The target is an immunity 50 family protein from Pseudomonas.

Target sequence: MKFWNELDGSVFLSKVFSTPVPINAIELFGVSIDNDKNNMTIGFDIDEVPDVIPEKWSRTKFNTCRLGLEFGEVRELSMKNIPTSSKLKVEIKKTENSYLVDISTGVSVIRFTAKFVFLRGPTVYFNAERL

Starting nanobody, numbered sequentially along the chain: QVQLVESGGGLVQAGGSLRLSCAASGSSFRFLLPGWYRQAPGKERELVAAINDDGDTVYADSVKGRFTISRDNAKNTVYLQMNSLKPEDTAVYYCNFQGPSSSRGSSKLESYWGKGTPVTVSS

Co-folded model of the target and the binder:
Amino acid sequence: MKFWNELDGSVFLSKVFSTPVPINAIELFGVSIDNDKNNMTIGFDIDEVPDVIPEKWSRTKFNTCRLGLEFGEVRELSMKNIPTSSKLKVEIKKTENSYLVDISTGVSVIRFTAKFVFLRGPTVYFNAERL
Amino acid sequence: QVQLVESGGGLVQAGGSLRLSCAASGSSFRFLLPGWYRQAPGKERELVAAINDDGDTVYADSVKGRFTISRDNAKNTVYLQMNSLKPEDTAVYYCNFQGPSSSRGSSKLESYWGKGTPVTVSS
């Protein structure tokens, strides 16, 4: 998969960006595993910033776009050197009945399969460290 | 069984207003994301309005400033307030709830559609 716009749940994302948003490096802020529901959620920031501004955001100063992914029926989860402050490269490959997910840099890895993926957000905020 | 009950459609003069409602049964619906779609004769179904996880809203360009989507989570109901209606708004309007739902040991991706409510705007 090449664009966040290809994911289920991307309707809101597609309305706040004028062009498709490439799946690329992320700044990870959170990982949550619900073992009872076999569910995993990640939260992260992307480099792209919305350019089609909803009315509610027009009164908010922001320079950062935050997304989430929710994964269901997670299998074969491997994580190494998390937490990390490094940007991670995201790869999502759709197979016949699942998704292969690899979120990694040289030494940090999150890797698993999931039956489905759903995009959450986007939301926006101001990050002073991006100045 | 899942049921979506749409109401509020009908015939209205241009410049008039309608309020659509879509009531969903089931507690799992509070975690699903609602949207309104419409389909005019001979055209593809298009997004009219949607709400994200934080309650922020987006609209089709053709309805911005005229339509308002809202949600009552306690009633599992989504609304579409349609003001300043134009003949071009004539369509069948569908509500949708979609997203992950989970139970013990399982999760699945869900998408539920209403049967549709006709809206006709006469000049």

All structures and changes in binding described here are computed predictions, not measurements.

## Design 1: positions 104 and 108

Two swaps in the nanobody's CDR3 loop take arginine 104 to serine and lysine 108 to tyrosine. Arg104 forms a salt bridge with the target's Asp36, while Lys108 only grazes the target's Phe116.

The pair is predicted to diminish binding sharply, and no reliable pose emerges. Serine cannot keep the salt bridge, a plausible cost, though the tyrosine may also contribute.

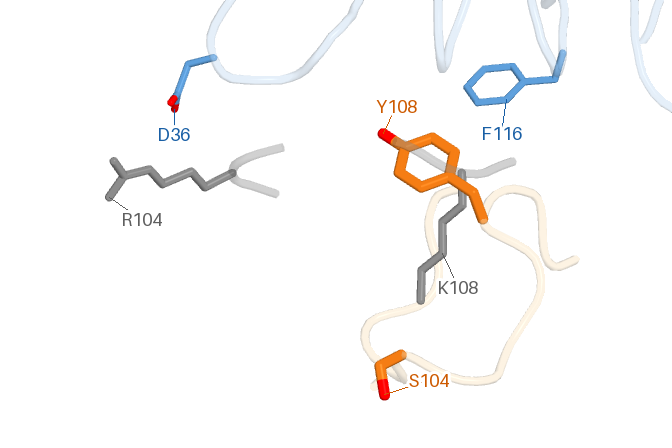
Arg104 to serine and Lys108 to tyrosine, overlaid on the earlier pose near target Asp36 and Phe116, with old side chains gray, new ones orange and target residues blue. Only one of the repeated predictions is pictured each time, with dashes for its possible hydrogen bonds; the text counts only contacts that most of the models share.

## Design 2: position 102

Serine 102, a CDR3 residue resting against the target's Lys37, changes to aspartate.

The calculation strongly disfavors this swap and cannot place the nanobody with confidence. Aspartate might seem to suit a lysine, but the target's acidic Asp36 and Glu73 are also in this region and may repel it.

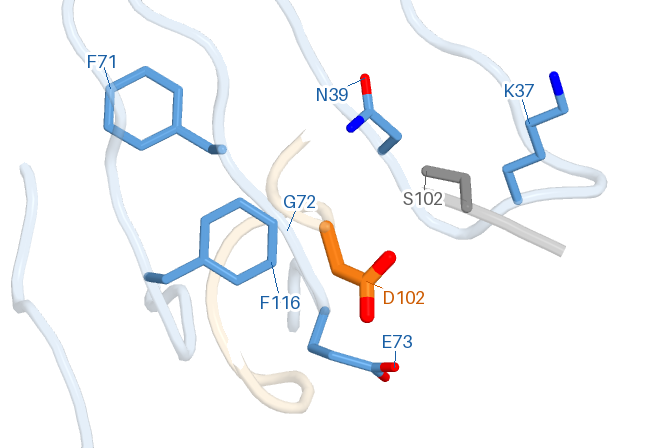
Ser102 to aspartate, overlaid on the earlier pose near target Lys37, Asn39 and Glu73.

## Design 3: positions 52 and 107

Asparagine 52 in CDR2 changes to valine, and serine 107 in CDR3 to threonine. Asn52 lies against the target's Phe12. Ser107 touches the target's Phe116 and hydrogen-bonds through its backbone to Glu73.

By the model, this design is much less likely to bind. Val52 still meets Phe12, and Thr107 Phe116, but the pose shifts. Thr107 trades Glu73 for a backbone bond to the target's Lys37 and contact with Asn39, and the nanobody's Leu109 leaves the target's Asp8. Either branched side chain could be responsible.

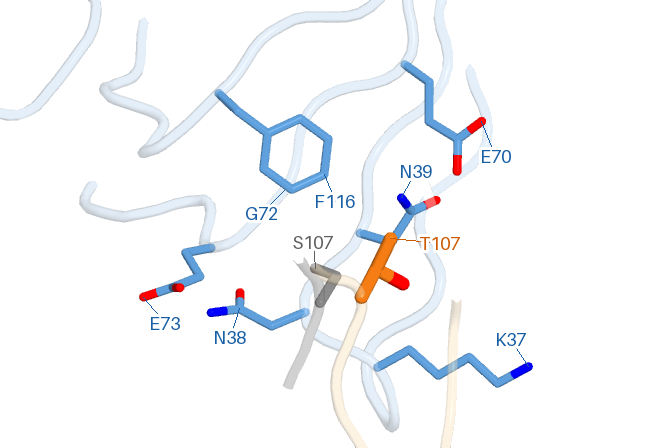
Ser107 to threonine, with target Lys37, Asn39, Glu73 and Phe116.

## Design 4: positions 53, 100 and 109

The swaps are aspartate 53 to alanine, proline 100 to leucine and leucine 109 to phenylalanine. Asp53, in CDR2, pairs with the target's Arg120. In CDR3, Pro100 and Leu109 cover the target's Phe116 and Phe118, with Pro100 also reaching Glu70 and Arg120, and Leu109 reaching Asp8.

Predicted binding falls steeply, leaving no dependable pose. The lost salt bridge, crowding over the phenylalanines or both could explain it.

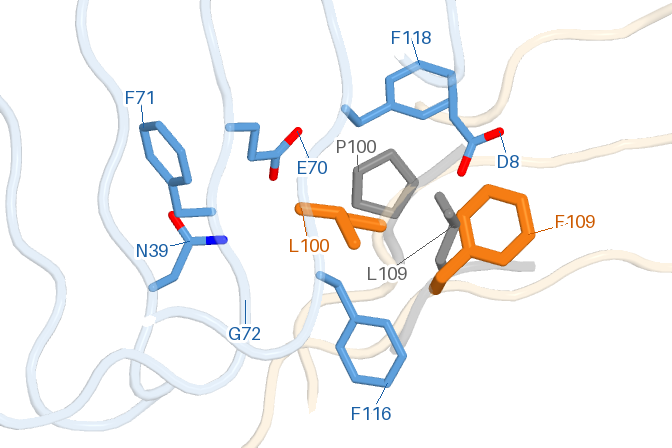
Pro100 to leucine and Leu109 to phenylalanine, with target Asp8, Glu70, Phe116 and Phe118.

## Design 5: positions 31 and 104

Phenylalanine 31 in CDR1, which just brushes the target's Arg120, changes to isoleucine. Arginine 104, the partner of the target's Asp36, changes to histidine.

The model finds this design far less likely to bind and settles on no clear pose. Histidine is shorter than arginine and mostly uncharged, so it probably cannot sustain the salt bridge, although an effect of Ile31 cannot be excluded.

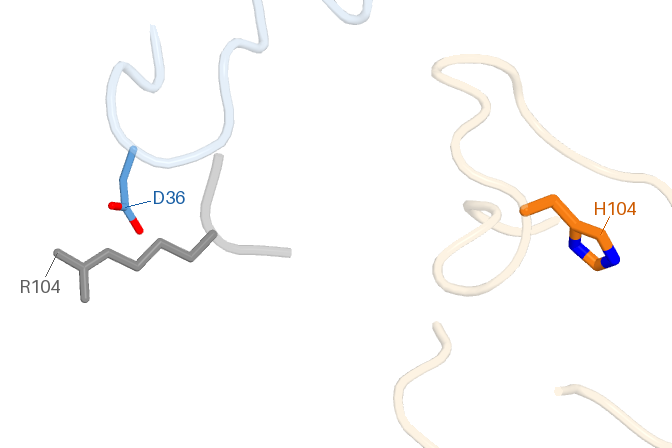
Arg104 to histidine, overlaid on the earlier pose beside target Asp36.

## Design 6: positions 57 and 100

Threonine 57 changes to asparagine, and proline 100 to valine. Thr57, in CDR2, has only glancing contact with the target's Phe12 and Pro54. Pro100 sits on the target's Glu70, Phe116, Phe118 and Arg120.

Together the swaps are predicted to boost binding, and both carry forward in the best design so far. Asn57 remains peripheral. Val100 keeps the proline's contacts except Arg120, and the nanobody's Gln98 now meets Phe118. A compact hydrophobic side chain with a freer backbone may suit this aromatic patch, but neither swap is tested alone.

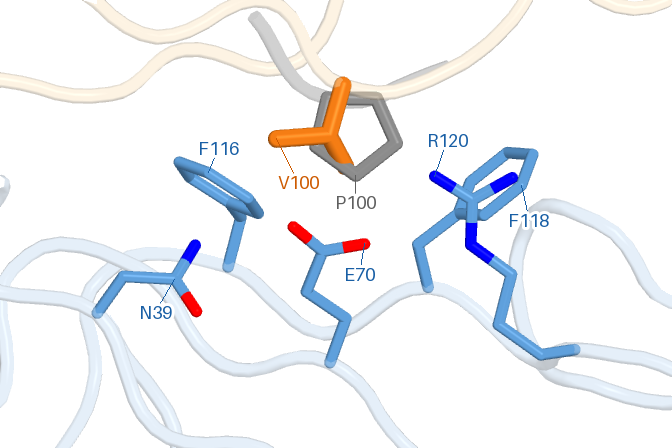
Pro100 to valine, with target Glu70, Phe116, Phe118 and Arg120.

## Design 7: positions 99, 100 and 105

In CDR3, glycine 99 changes to isoleucine, valine 100 to threonine and glycine 105 to glutamate. Gly99 skims the target's Phe118, Val100 contacts Glu70 and both phenylalanines, and Gly105 shares a backbone hydrogen bond with the target's Asp36.

This combination is heavily disfavored by the calculation. Ile99 finds no lasting partner, Thr100 retains only Phe116, and the Glu105 backbone bonds to the target's Arg75. In CDR1, Leu32 replaces Leu33 on Phe118, and Arg30 pairs with the target's Glu70 while nearing its like-charged Arg120. A polar group on the aromatic patch and a stiffer loop are both possible causes.

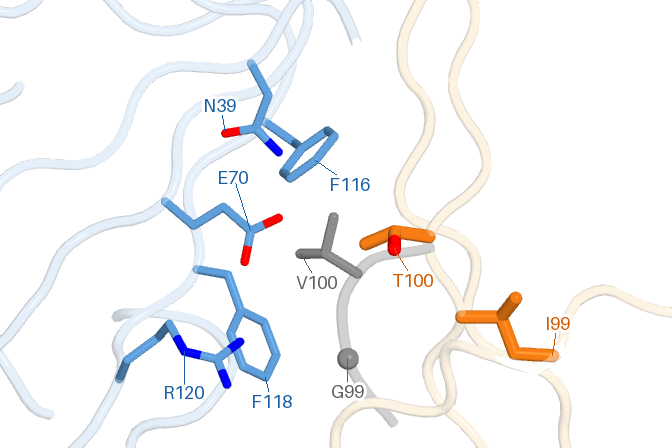
Val100 to threonine and Gly99 to isoleucine, with target Glu70, Phe116 and Phe118.

## Design 8: position 33

Leucine 33 in CDR1, which lies against the target's Phe118, changes to glutamine.

The swap is predicted to diminish binding greatly. Gln33 still touches Phe118, but the nanobody's Asp56 loses its hydrogen bond to the target's Trp57. In this arrangement, a polar amide is probably a poorer partner for the ring than leucine.

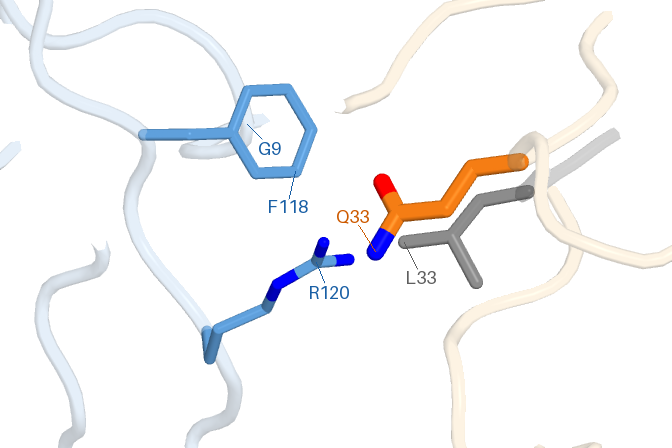
Leu33 to glutamine, with target Gly9, Phe118 and Arg120.

## Design 9: positions 57, 103 and 108

Asparagine 57 returns to threonine, serine 103 changes to threonine, and lysine 108 to arginine. All sit at the fringe: Asn57 by the target's Phe12 and Pro54, Ser103 by its Asp36 and Lys37, and Lys108 by its Phe116.

The result is much less likely to bind, by the model, than the best design so far. The new residues make the same faint contacts, which leaves the drop unexplained.

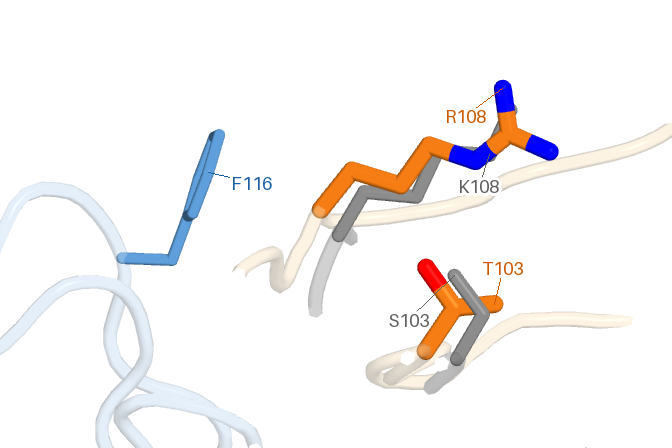
Ser103 to threonine and Lys108 to arginine, with target Phe116.

## Design 10: positions 104 and 109

Arginine 104 changes to serine, and leucine 109 to tyrosine. In the best design so far, Arg104 only grazes the target's Asp36, while Leu109 nestles against its Asp8, Phe116 and Phe118.

The calculation strongly disfavors the pair and yields no trustworthy pose. As with phenylalanine earlier, a ring at 109 may be too bulky, but the loss of Arg104 could matter as well.

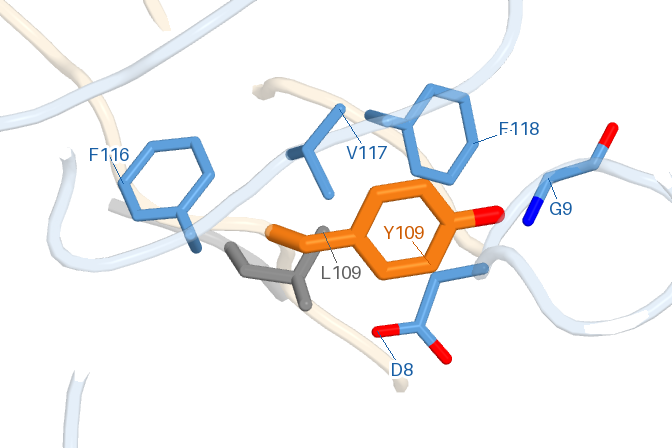
Leu109 to tyrosine, overlaid on the earlier pose near target Asp8, Phe116 and Phe118.

## Design 11: position 105

Glycine 105, whose backbone bonds to that of the target's Asp36, changes to valine.

Predicted binding is essentially unchanged, and the swap is not kept. Val105 gives up the hydrogen bond and barely reaches the target's Asp36 and Lys37, suggesting that this bond is dispensable.

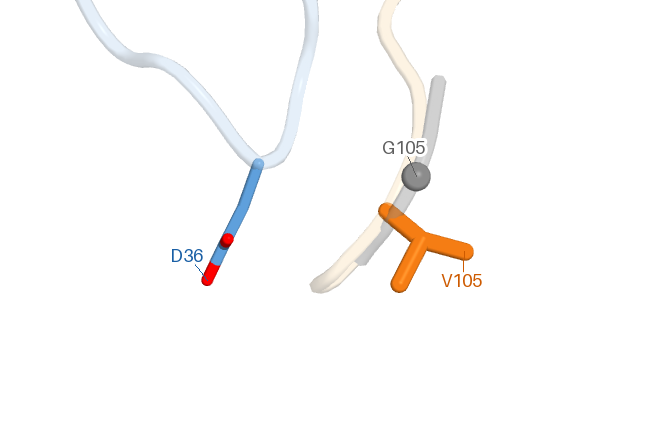
Gly105 to valine, beside target Asp36.

## Design 12: positions 33, 34 and 105

Leucine 33 changes to glutamine, proline 34 to leucine and glycine 105 to valine. Leu33 contacts the target's Phe118, its CDR1 neighbor Pro34 has no steady partner, and Gly105 bonds to the target's Asp36.

The model rates this design more likely to bind, and it becomes the best design so far with all three swaps. Gln33 now lies on the target's Phe12, Leu34 stays off the target, and the Val105 backbone bonds to the target's Asn38. The nanobody's Arg30 takes over the target's Glu70 from Val100, despite the nearby positive Lys37 and Arg120. Leu47 loses the target's Lys15, and Asp56 its bond to Trp57.

Alone, Gln33 is disfavored and Val105 neutral, so the gain appears to depend on context. Removing the proline may let CDR1 rearrange and give glutamine a better site.

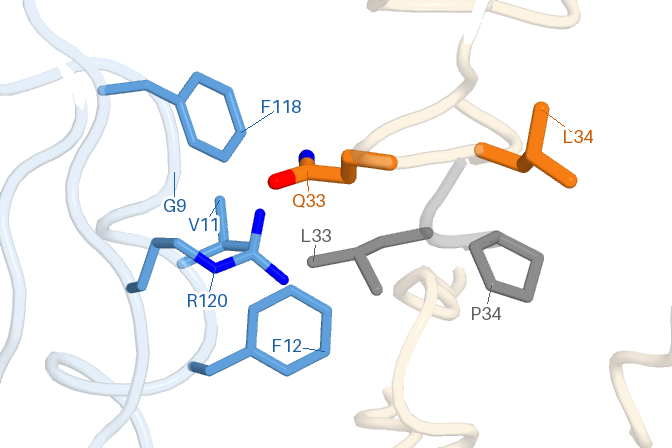
Leu33 to glutamine and Pro34 to leucine, with target Val11, Phe12 and Phe118.

## Design 13: position 111

Serine 111, late in CDR3 and without steady target contact, changes to threonine.

The calculation is indifferent, and serine stays. Thr111 also remains clear of the target, which probably explains why an added methyl group matters little.

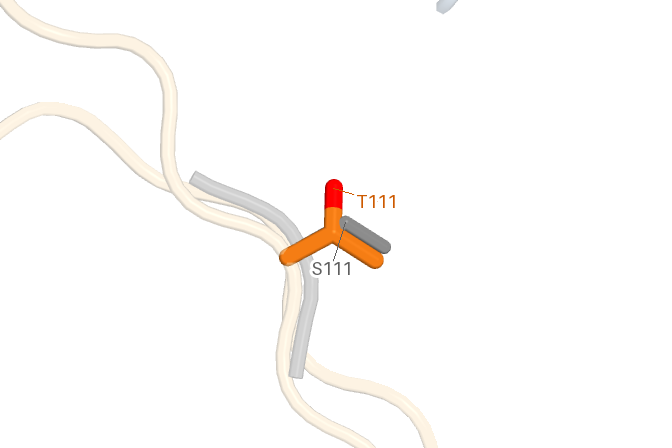
Ser111 to threonine, with no target residue close enough to draw.

## Design 14: position 29

Phenylalanine 29 in CDR1, which has no lasting contact with the target, changes to alanine.

This swap is predicted to boost binding and joins the best design so far. Ala29 does not engage the target either. Elsewhere, Ala50 gains contact with the target's Phe12 and Ser107 with its Glu73, while Val105 loses its bond to Asn38. The benefit is presumably indirect, perhaps through how CDR1 settles without the large ring.

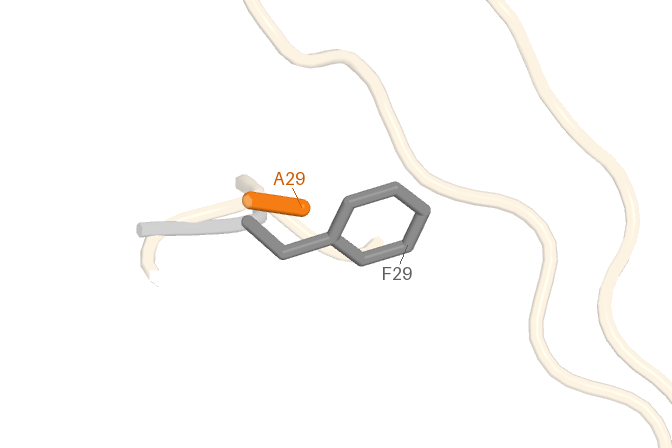
Phe29 to alanine, with no target residue close enough to draw.

## Design 15: positions 52 and 104

Asparagine 52 changes to serine, and arginine 104 to tyrosine. Asn52 touches the target's Phe12. Arg104 now forms a salt bridge with the target's Asp36 and a backbone hydrogen bond to its Asn38.

By the model, binding becomes far less likely. Ser52 keeps Phe12, but the nanobody's Asp56 loses it, and Tyr104 scarcely reaches Asp36 or Asn38. The missing positive charge is a likely cause, consistent with the serine and histidine designs, though position 104 is never changed alone.

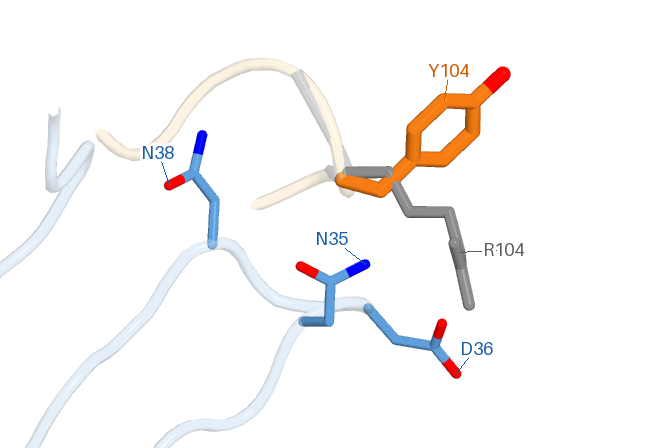
Arg104 to tyrosine, with target Asn35, Asp36 and Asn38.

## Design 16: position 107

Serine 107 changes to arginine. The serine tucks against the target's Asn38, Gly72 and Glu73, with a backbone hydrogen bond to Glu73.

A large loss of binding is predicted. Arg107 keeps that bond but contacts the target's Lys37 and bonds to its backbone. The nanobody's Ser102 loses those same interactions, and Ala50 leaves the target's Phe12. The long side chain appears to displace its neighbor instead of fitting where serine does.

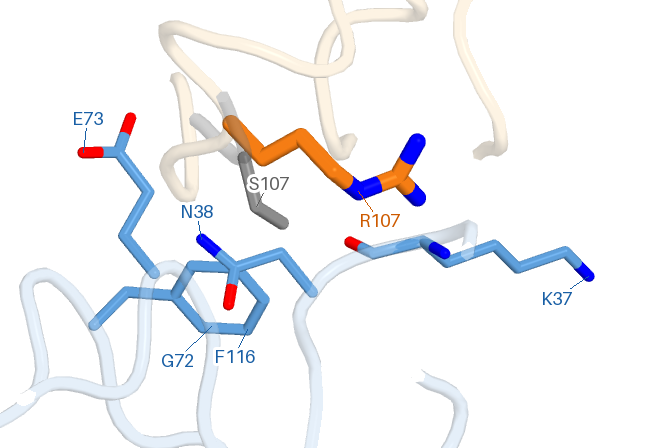
Ser107 to arginine, with target Lys37, Asn38, Gly72 and Glu73.

## The final design

Design 14 is the best overall. It carries Ala29, Gln33, Leu34, Asn57, Val100 and Val105, has a confidently modelled interface, and is predicted to be far more likely to bind than the starting nanobody.

Final sequence: QVQLVESGGGLVQAGGSLRLSCAASGSSARFLQLGWYRQAPGKERELVAAINDDGDNVYADSVKGRFTISRDNAKNTVYLQMNSLKPEDTAVYYCNFQGVSSSRVSSKLESYWGKGTPVTVSS

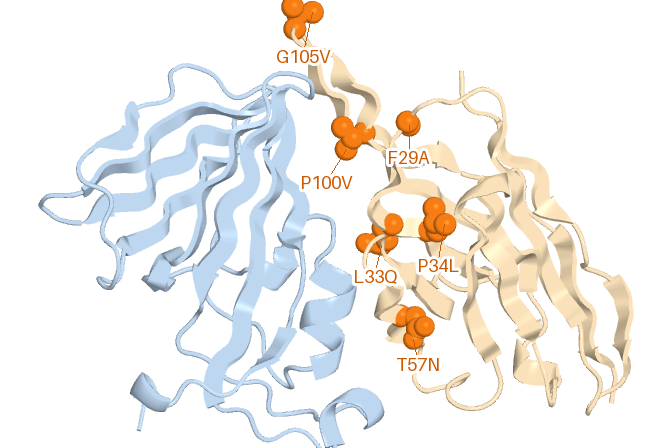
The final complex, with the target pale blue, the nanobody pale orange and side chains that differ from the start as orange spheres.

## What the target wants

The predictions favor compact hydrophobic side chains over the target's Phe116 and Phe118, supplied by the nanobody's Leu32, Val100 and Leu109, with Gln98 alongside. The target's helical patch of Val11, Phe12 and Lys15 is covered by Gln33, Leu47, Ala50, Asn52, Asp56 and Val58. Glutamine at 33 is favored only in the company of Leu34 and Val105, and alanine is preferred to phenylalanine at 29.

Around these patches, the favored design matches charges: Arg104 with the target's Asp36, Arg30 with its Glu70, Asp53 and Asp54 with its Arg120, and Asp56 with its Lys56. Small polar serines at 102, 106 and 107 fit against the target's Lys37, Asn38 and Glu73.

The calculations argue against aspartate at 102, arginine at 107 and an unaccompanied glutamine at 33. Less certainly, since these swaps come in combinations, they also disfavor replacing Arg104, Asn52 or Asp53, leucine or threonine at 100, and aromatic rings at 109.